# Fitting a nanobody to a bacterial Bro-N domain-containing protein

How do you cover an oily surface that has charges along its edge? At this site on a bacterial Bro-N domain-containing protein, helices display leucine, isoleucine, valine and aromatic side chains, while nearby loops carry lysine, glutamate and aspartate. A binder must meet both kinds of chemistry at once.

Target sequence: MDTHLAVFEGKQIRKLMHHGEWWFSVTDICTVLTESPDGGAYWRKLKQRLLEEGSQVVTFCHGLKLEASDGKKYETDCANTEGVFRIIQSIP

Starting nanobody: EVQLVESGGGLVQAGGSLRLFCAASGFTVSRYAMAWLRQAPGKRREWVALIFRNGLELYADSVKDRFTISRDNAKNTVSLQMNSLKPEDTAIYFCARVGGREGILWGQGTQVTVSS

Structure prediction before any mutation:
């Protein structure tokens, strides 16, 4: 179990150590950044828009297994710190 | 009207320290992700540090362990403590509000110059 939480004020961003650096759940980032009730839906729309525009931002995302609230691990789009910054810069 | 005003920039010798401040008006800083970015001459604007609404801090690798972003909710300000400064840190530093529906709100920037 390598999944860790960055928690403050009841909001959580899952992270894990992967190849020597921290990687963060993109959907959790979207949830905390936008206060969206469904960060996954938000990310899916943003990701589709970025791909349609030919943006290279999505290439900074990697599927990594993270523990969900049910205790099971699911493949989740994750980004390292640079990738997170690039995603944030792409939010309209 | 919403506004960000940066201050605290200046000339400092390599190895020195400087603290930048960002005063926000027209909104509450604790309700948004707040960030510092910088732009060196001839380069693209790059992210330096970000503080999320939940208090999580992210830093670019180039400044990690040297810079600290902070938020003062009572004064409605964000600050950037910069230690162990290098000539490569020379740039205009911008405060930003992230996550608003109007897009990213920028300040006018404050110049930081690090001499060798």
């Amino acid at each position: 179990m390598d999944t860790h939480l960055a928690v403050f004020e009841g909001k959580q961003i899952r992270k894990l150590m992967h190849h020597g650096e921290w990687w963060f759940s993109v959907t959790d980032i979207c949830t905390v950044l936008t206060e969206s009730p469904d960060g996954g839906a938000y990310w899916r729309k943003l990701k589709q828009r970025l791909l349609e525009e030919g943006s290279q931002v999505v290439t900074f995302c990697h599927g990594l297994k993270l523990e969900a609230s049910d205790g099971k691990k699911y493949e989740t789009d994750c980004a390292n710190t640079e990738g997170v910054f690039r995603i944030i810069q792409s939010i309209p | 009207e919403v506004q960000l005003v940066e201050s605290g920039g200046g000339l400092v010798q390599a190895g020195g320290s400087l603290r930048l401040f960002c005063a926000a008006s027209g909104f509450t800083v604790s309700r948004y992700a707040m960030a510092w970015l910088r732009q060196a001459p001839g380069k693209r604007r790059e992210w330096v540090a970000l503080i999320f609404r939940n208090g999580l801090e992210l830093y670019a690798d180039s400044v990690k362990d040297r810079f600290t972003i902070s938020r003062d909710n009572a004064k409605n300000t964000v600050s950037l403590q910069m230690n162990s400064l290098k000539p490569e840190d020379t740039a205009i530093y911008f405060c930003a509000r992230v996550g608003g529906r109007e897009g990213i709100l920028w300040g006018q920037g404050t110049q930081v110059t690090v001499s060798s």

Residues are numbered sequentially along each chain, not by an antibody scheme. Every structure and every effect on binding here is computed by a structure prediction model, not measured. Each design mutates the nanobody and is compared with the best so far, the working design.

## The CDR2 face

Q: Binder Leu50 rests against target Phe85. What does Leu50Lys do?

A: Predicted binding is much weaker, and the model cannot place the nanobody reliably. Burying a charge on this oily surface probably costs too much.

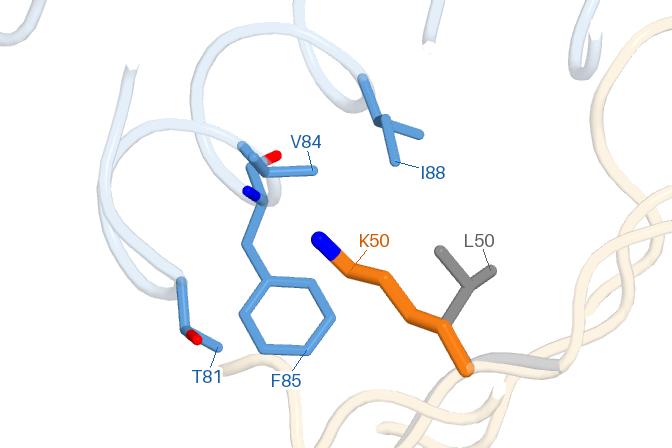
Leu50Lys on the earlier pose near target Phe85 and Ile88, with the old side chain gray, the new one orange and target residues blue. In every panel, a dashed line is a polar contact in that particular model; the description keeps to bonds found in a majority of the models.

Q: Binder Phe52 nestles among target Ile13, Ile29, Val32, Leu33 and Ile88, while Gly103 grazes target Pro92. What about Phe52Tyr with Gly103Glu?

A: The pair is predicted to impair binding severely, and no dependable pose emerges. A hydroxyl may sit badly among those nonpolar neighbors, but the glutamate could also be responsible.

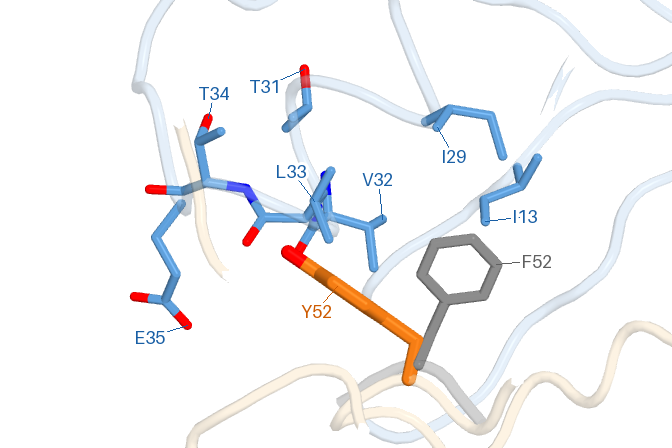
Phe52Tyr on the earlier pose, near target Ile13, Ile29, Val32 and Leu33.

## CDR3 and the flanks of CDR2

Q: Binder Tyr59 brushes target Thr81 and Phe85, and Gly100 brushes target Pro92. What follows from Tyr59Phe with Gly100Leu?

A: Predicted binding is stronger, and both mutations enter the working design. Phe59 stays marginal, whereas Leu100 meets target Cys30, Leu33, Thr34, Tyr42 and Ile91. Covering that largely nonpolar patch is the likelier cause, though this design cannot separate the mutations.

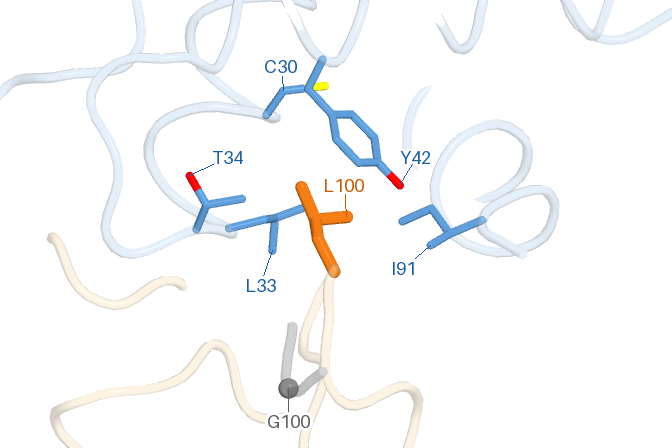
Gly100Leu near target Cys30, Leu33, Thr34, Tyr42 and Ile91, with the old binder laid onto the new pose.

Q: Binder Arg101 has no consistent partner on the target. Does Arg101Lys matter?

A: Predicted binding is essentially unchanged, so Arg101 stays. Lysine finds no steady partner either, and the swap keeps the charge.

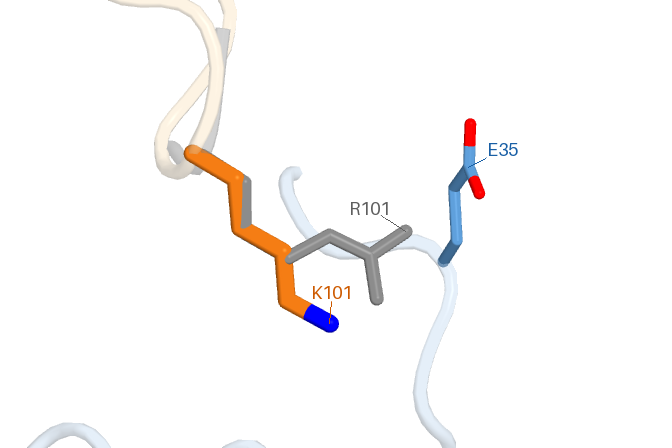
Arg101Lys near target Glu35.

Q: Binder Asn54 skims target Phe8, Lys11, Gln12 and Ile13, and Gly99 skims target Leu33. How do Asn54Ser and Gly99Val fare together?

A: They are predicted to impair binding greatly. Ser54 leans on target Lys11, Val99 still only grazes Leu33, and binder Arg53 loses its contact and hydrogen bond with target Val32. Either mutation may be unsettling the loops.

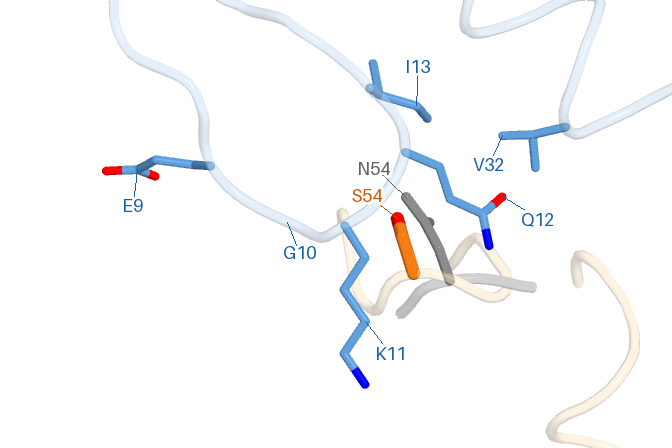
Asn54Ser near target Gly10, Lys11, Gln12 and Ile13.

Q: Binder Leu100 covers the patch around target Leu33 and Tyr42. What happens with Leu100Ser?

A: Predicted binding is weaker. Serine makes no lasting contact, presumably being too short and polar. Since Phe59 is still present, this supports leucine's part in the earlier gain.

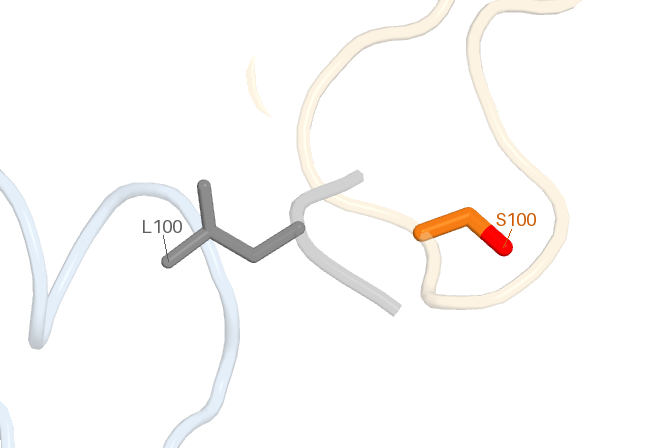
Leu100Ser, with the old binder laid onto the new pose and no target residues drawn.

Q: Binder Leu58 lies against target Phe24, Val84 and Phe85. What comes of Leu58His?

A: A large drop in predicted binding, with no trustworthy pose. Histidine's flat, polar ring probably matches this greasy spot in neither shape nor chemistry.

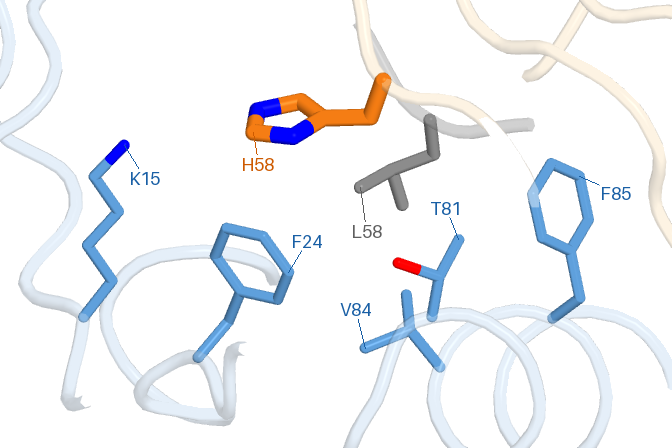
Leu58His near target Phe24, Val84 and Phe85.

Q: Return to binder Leu100, on its patch by target Cys30 and Ile91. What does the isomer swap Leu100Ile do?

A: It leaves predicted binding about level, and leucine is retained. Isoleucine misses target Cys30 but keeps Leu33, Thr34, Tyr42 and Ile91, so similar nonpolar bulk seems to serve.

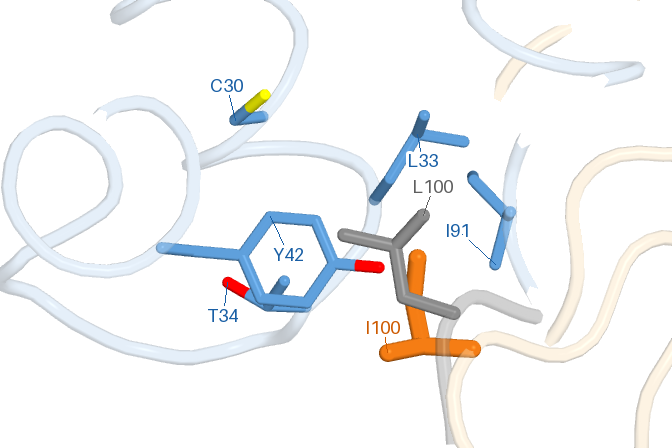
Leu100Ile near target Cys30, Leu33, Thr34, Tyr42 and Ile91.

Q: Binder Arg53 touches target Val32 and hydrogen-bonds to its backbone. How does Arg53Lys compare?

A: Predicted binding hardly moves, so the working design stands. Lysine keeps the Val32 contact, loses the hydrogen bond and sits near the like charge of target Lys11. That bond apparently counts for little.

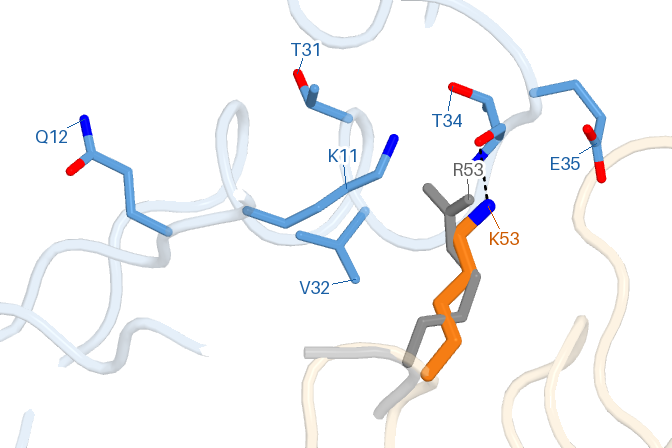
Arg53Lys near target Lys11, Val32 and Glu35.

## Around target Thr34, Glu35 and Phe85

Q: Binder Gly99 has only a glancing contact with target Leu33. What does Gly99His bring?

A: Predicted binding is much stronger, and His99 joins the working design. It settles against target Thr34 and Glu35, a polar edge that plausibly suits its ring. Binder Leu100 now also reaches target Ile88 and forms a backbone-to-backbone hydrogen bond with Leu33, while binder Arg101 meets target Thr34. The whole loop appears better seated.

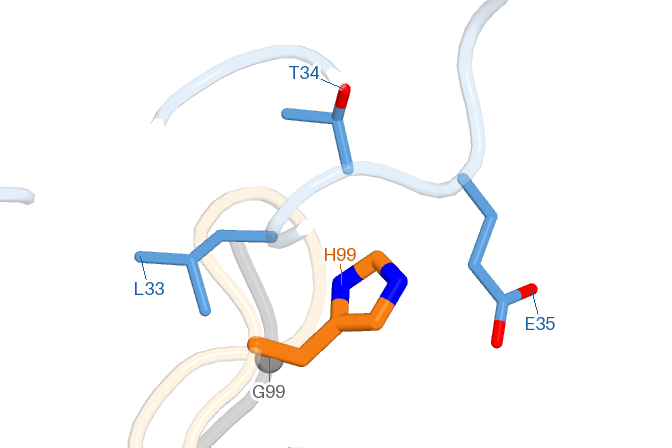
Gly99His near target Leu33, Thr34 and Glu35.

Q: Binder Leu100 now combines its packing with backbone hydrogen bonds to target Leu33 and Tyr42. What about the similarly sized Leu100Asn?

A: This is predicted to impair binding sharply. Asparagine keeps much of the patch and even hydrogen-bonds to the backbone of target Cys30, but loses Ile88. The new bond probably cannot repay the cost of burying an amide.

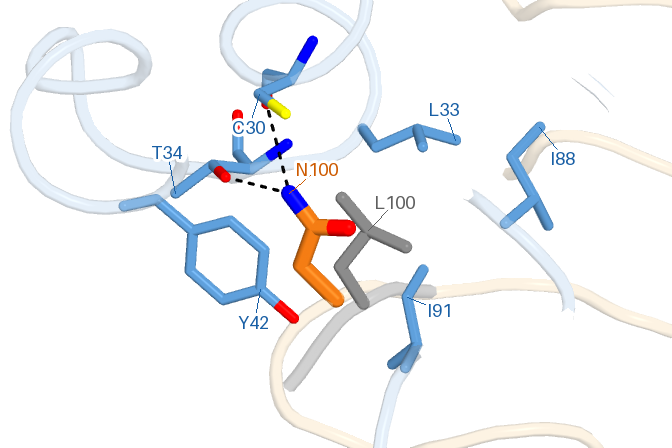
Leu100Asn near target Cys30, Leu33, Tyr42 and Ile88.

Q: Binder Arg53 now touches target Val32 and forms a salt bridge with Glu35, while Leu58 contacts target Phe24, Thr81, Val84 and Phe85. What do Arg53Leu and Leu58Val do together?

A: Predicted binding is far weaker. Leu53 touches target Phe8 and Val32, without the salt bridge, and Val58 no longer reaches Phe24 or Val84. A gap at position 58 is plausible, but neither mutation is tested alone.

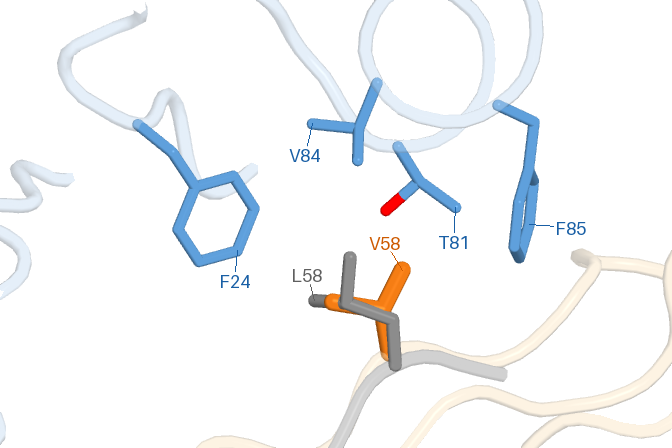
Leu58Val near target Phe24, Thr81, Val84 and Phe85.

Q: Binder Leu58 has aromatic neighbors in target Phe24 and Phe85. How does Leu58Phe fare?

A: Predicted binding weakens greatly. Phenylalanine touches the same target residues as leucine, so the contacts do not explain the loss. The ring may be too bulky or rigid.

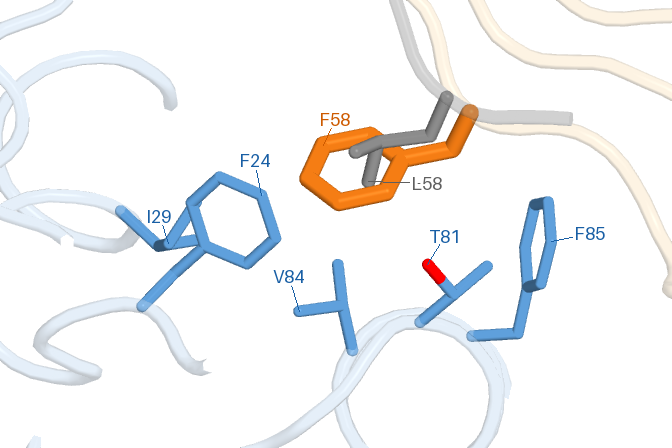
Leu58Phe near target Phe24, Ile29, Val84 and Phe85.

Q: Binder Leu50 still rests on target Phe85. What is the effect of Leu50Arg?

A: It is predicted to impair binding heavily, and the pose becomes uncertain. Arginine can stack on aromatic rings, but here, as with lysine, a long charged side chain seems unwelcome.

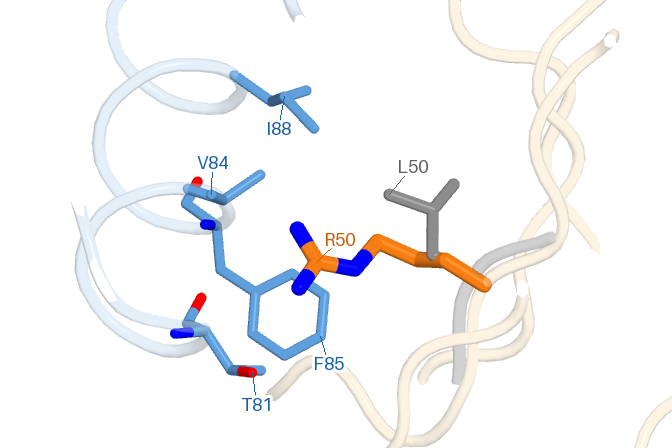
Leu50Arg on the earlier pose, near target Val84, Phe85 and Ile88.

Q: Binder Arg53 contacts target Val32 and pairs with Glu35. What happens with Arg53Ser?

A: The mutation is predicted to improve binding and is carried forward. Serine only brushes target Phe8 and Val32, while binder Asn54 gains a hydrogen bond to the backbone of target Lys11. Removing a long cation near Lys11, which Arg53Lys did not do, may let the loop settle and outweigh the lost salt bridge.

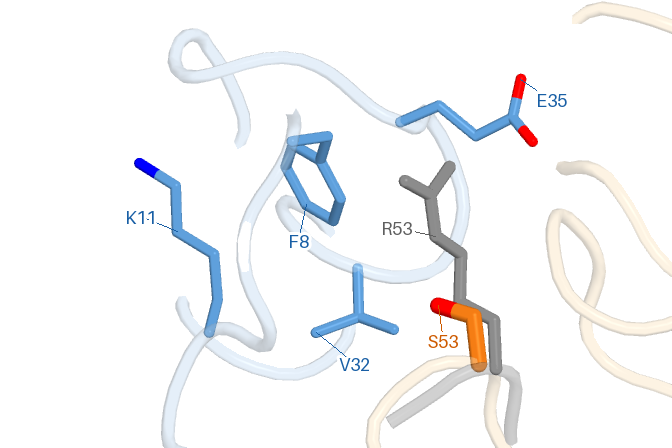
Arg53Ser near target Phe8, Lys11, Val32 and Glu35.

## CDR3 and the patch around target Tyr42

Q: Binder Leu100 touches target Cys30, Leu33, Thr34, Tyr42, Ile88 and Ile91. What does Leu100Arg do?

A: Predicted binding is much weaker. Arginine keeps Thr34, Tyr42 and Ile91, but the other contacts and the backbone hydrogen bonds disappear. Its length and charge probably keep it from settling into the patch.

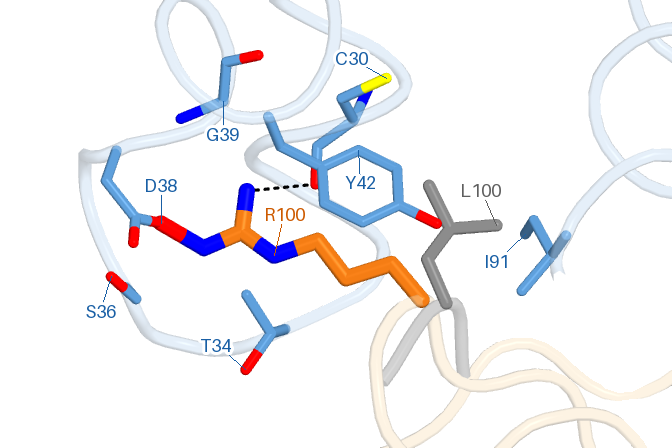
Leu100Arg near target Thr34, Asp38, Tyr42 and Ile91.

Q: Binder Leu56 lies on target Ile13 and Phe24, and Leu100 occupies its usual patch. What follows from Leu56Ser with Leu100Trp?

A: Together they are predicted to impair binding severely. Ser56 merely grazes target Ile13, Trp100 loses target Cys30, Ile88 and Ile91, and binder His99 leaves its partners. Too little bulk at one position, too much at the other, or both could be responsible.

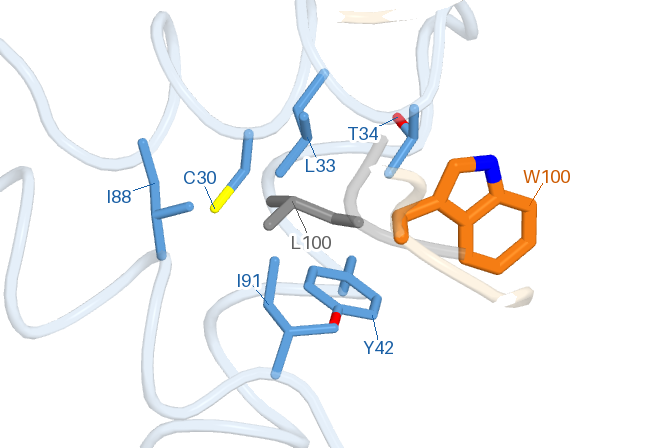
Leu100Trp near target Leu33, Thr34, Tyr42 and Ile91.

Q: Binder His99 sits against target Thr34 and Glu35, with Leu100 on the adjoining patch. What about His99Thr with Leu100Met?

A: Predicted binding is weaker. Thr99 only brushes target Ile91. Met100 keeps most of leucine's contacts but loses target Ile88 and the hydrogen bond to Leu33. Either change could loosen the loop.

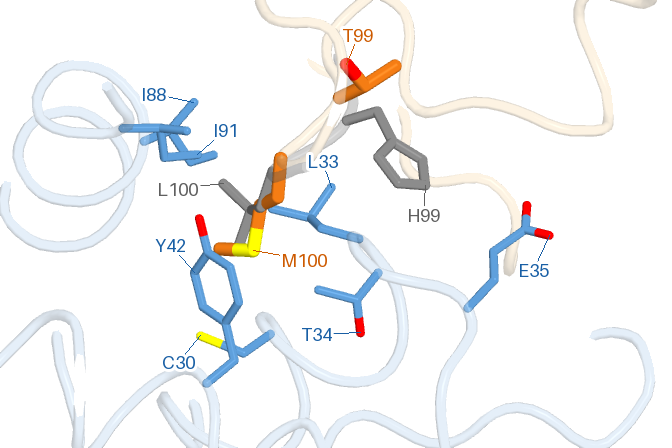
His99Thr and Leu100Met near target Leu33, Thr34, Glu35 and Tyr42.

Q: Again take binder His99, against target Thr34 and Glu35. What does His99Leu do alone?

A: Predicted binding is far weaker. Leucine keeps Thr34 but loses Glu35, while binder Val98 leaves target Ile88 and binder Asn54 loses its hydrogen bond. This edge seems to favor histidine's polar ring over plain nonpolar bulk.

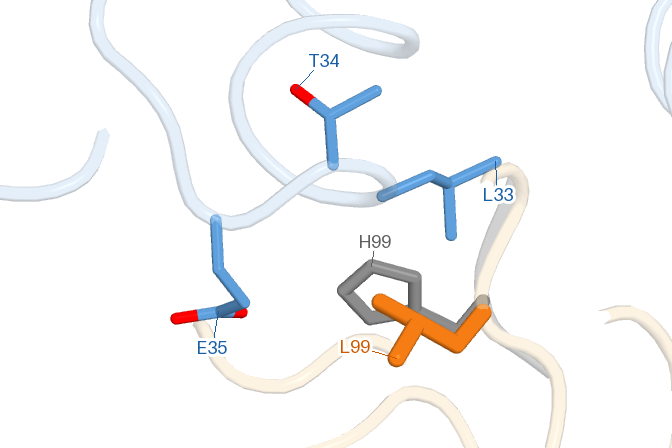
His99Leu near target Leu33, Thr34 and Glu35.

## What this target wants from a binder

The best design carries Arg53Ser, Tyr59Phe, Gly99His and Gly100Leu. Its predicted binding is much stronger than the starting nanobody's, and its interface is modelled with confidence.

Final nanobody: EVQLVESGGGLVQAGGSLRLFCAASGFTVSRYAMAWLRQAPGKRREWVALIFSNGLELFADSVKDRFTISRDNAKNTVSLQMNSLKPEDTAIYFCARVHLREGILWGQGTQVTVSS

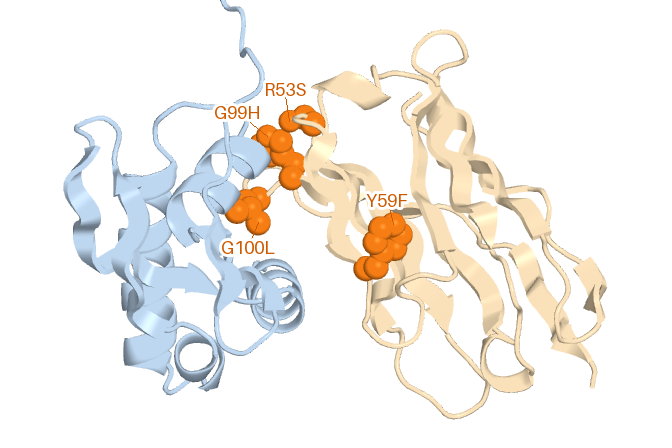
The final complex, with the target pale blue, the binder pale orange and side chains that differ from the start as orange spheres.

The predictions favor a closely fitted nonpolar core. Binder Trp47, Leu50 and Leu58 cover the surface around target Phe85, Phe52 and Leu56 gather around target Ile13, and Val98 meets target Leu33 and Ile88. Binder position 100 wants a medium aliphatic side chain for the patch by target Tyr42: leucine, or isoleucine in the one background tested.

At the edge, the predictions favor binder His99 against target Thr34 and Glu35, and a small, neutral serine at 53. In that setting binder Asn54 hydrogen-bonds to the backbone of target Lys11, and binder Arg101 forms a salt bridge with target Asp38.

They disfavor positive charge at binder position 50, polar or charged side chains at 100, rings at 58, and leucine at 99. They also caution against judging a polar contact alone: here a design can gain a hydrogen bond and be predicted to bind more weakly, or lose a salt bridge and be predicted to bind more strongly.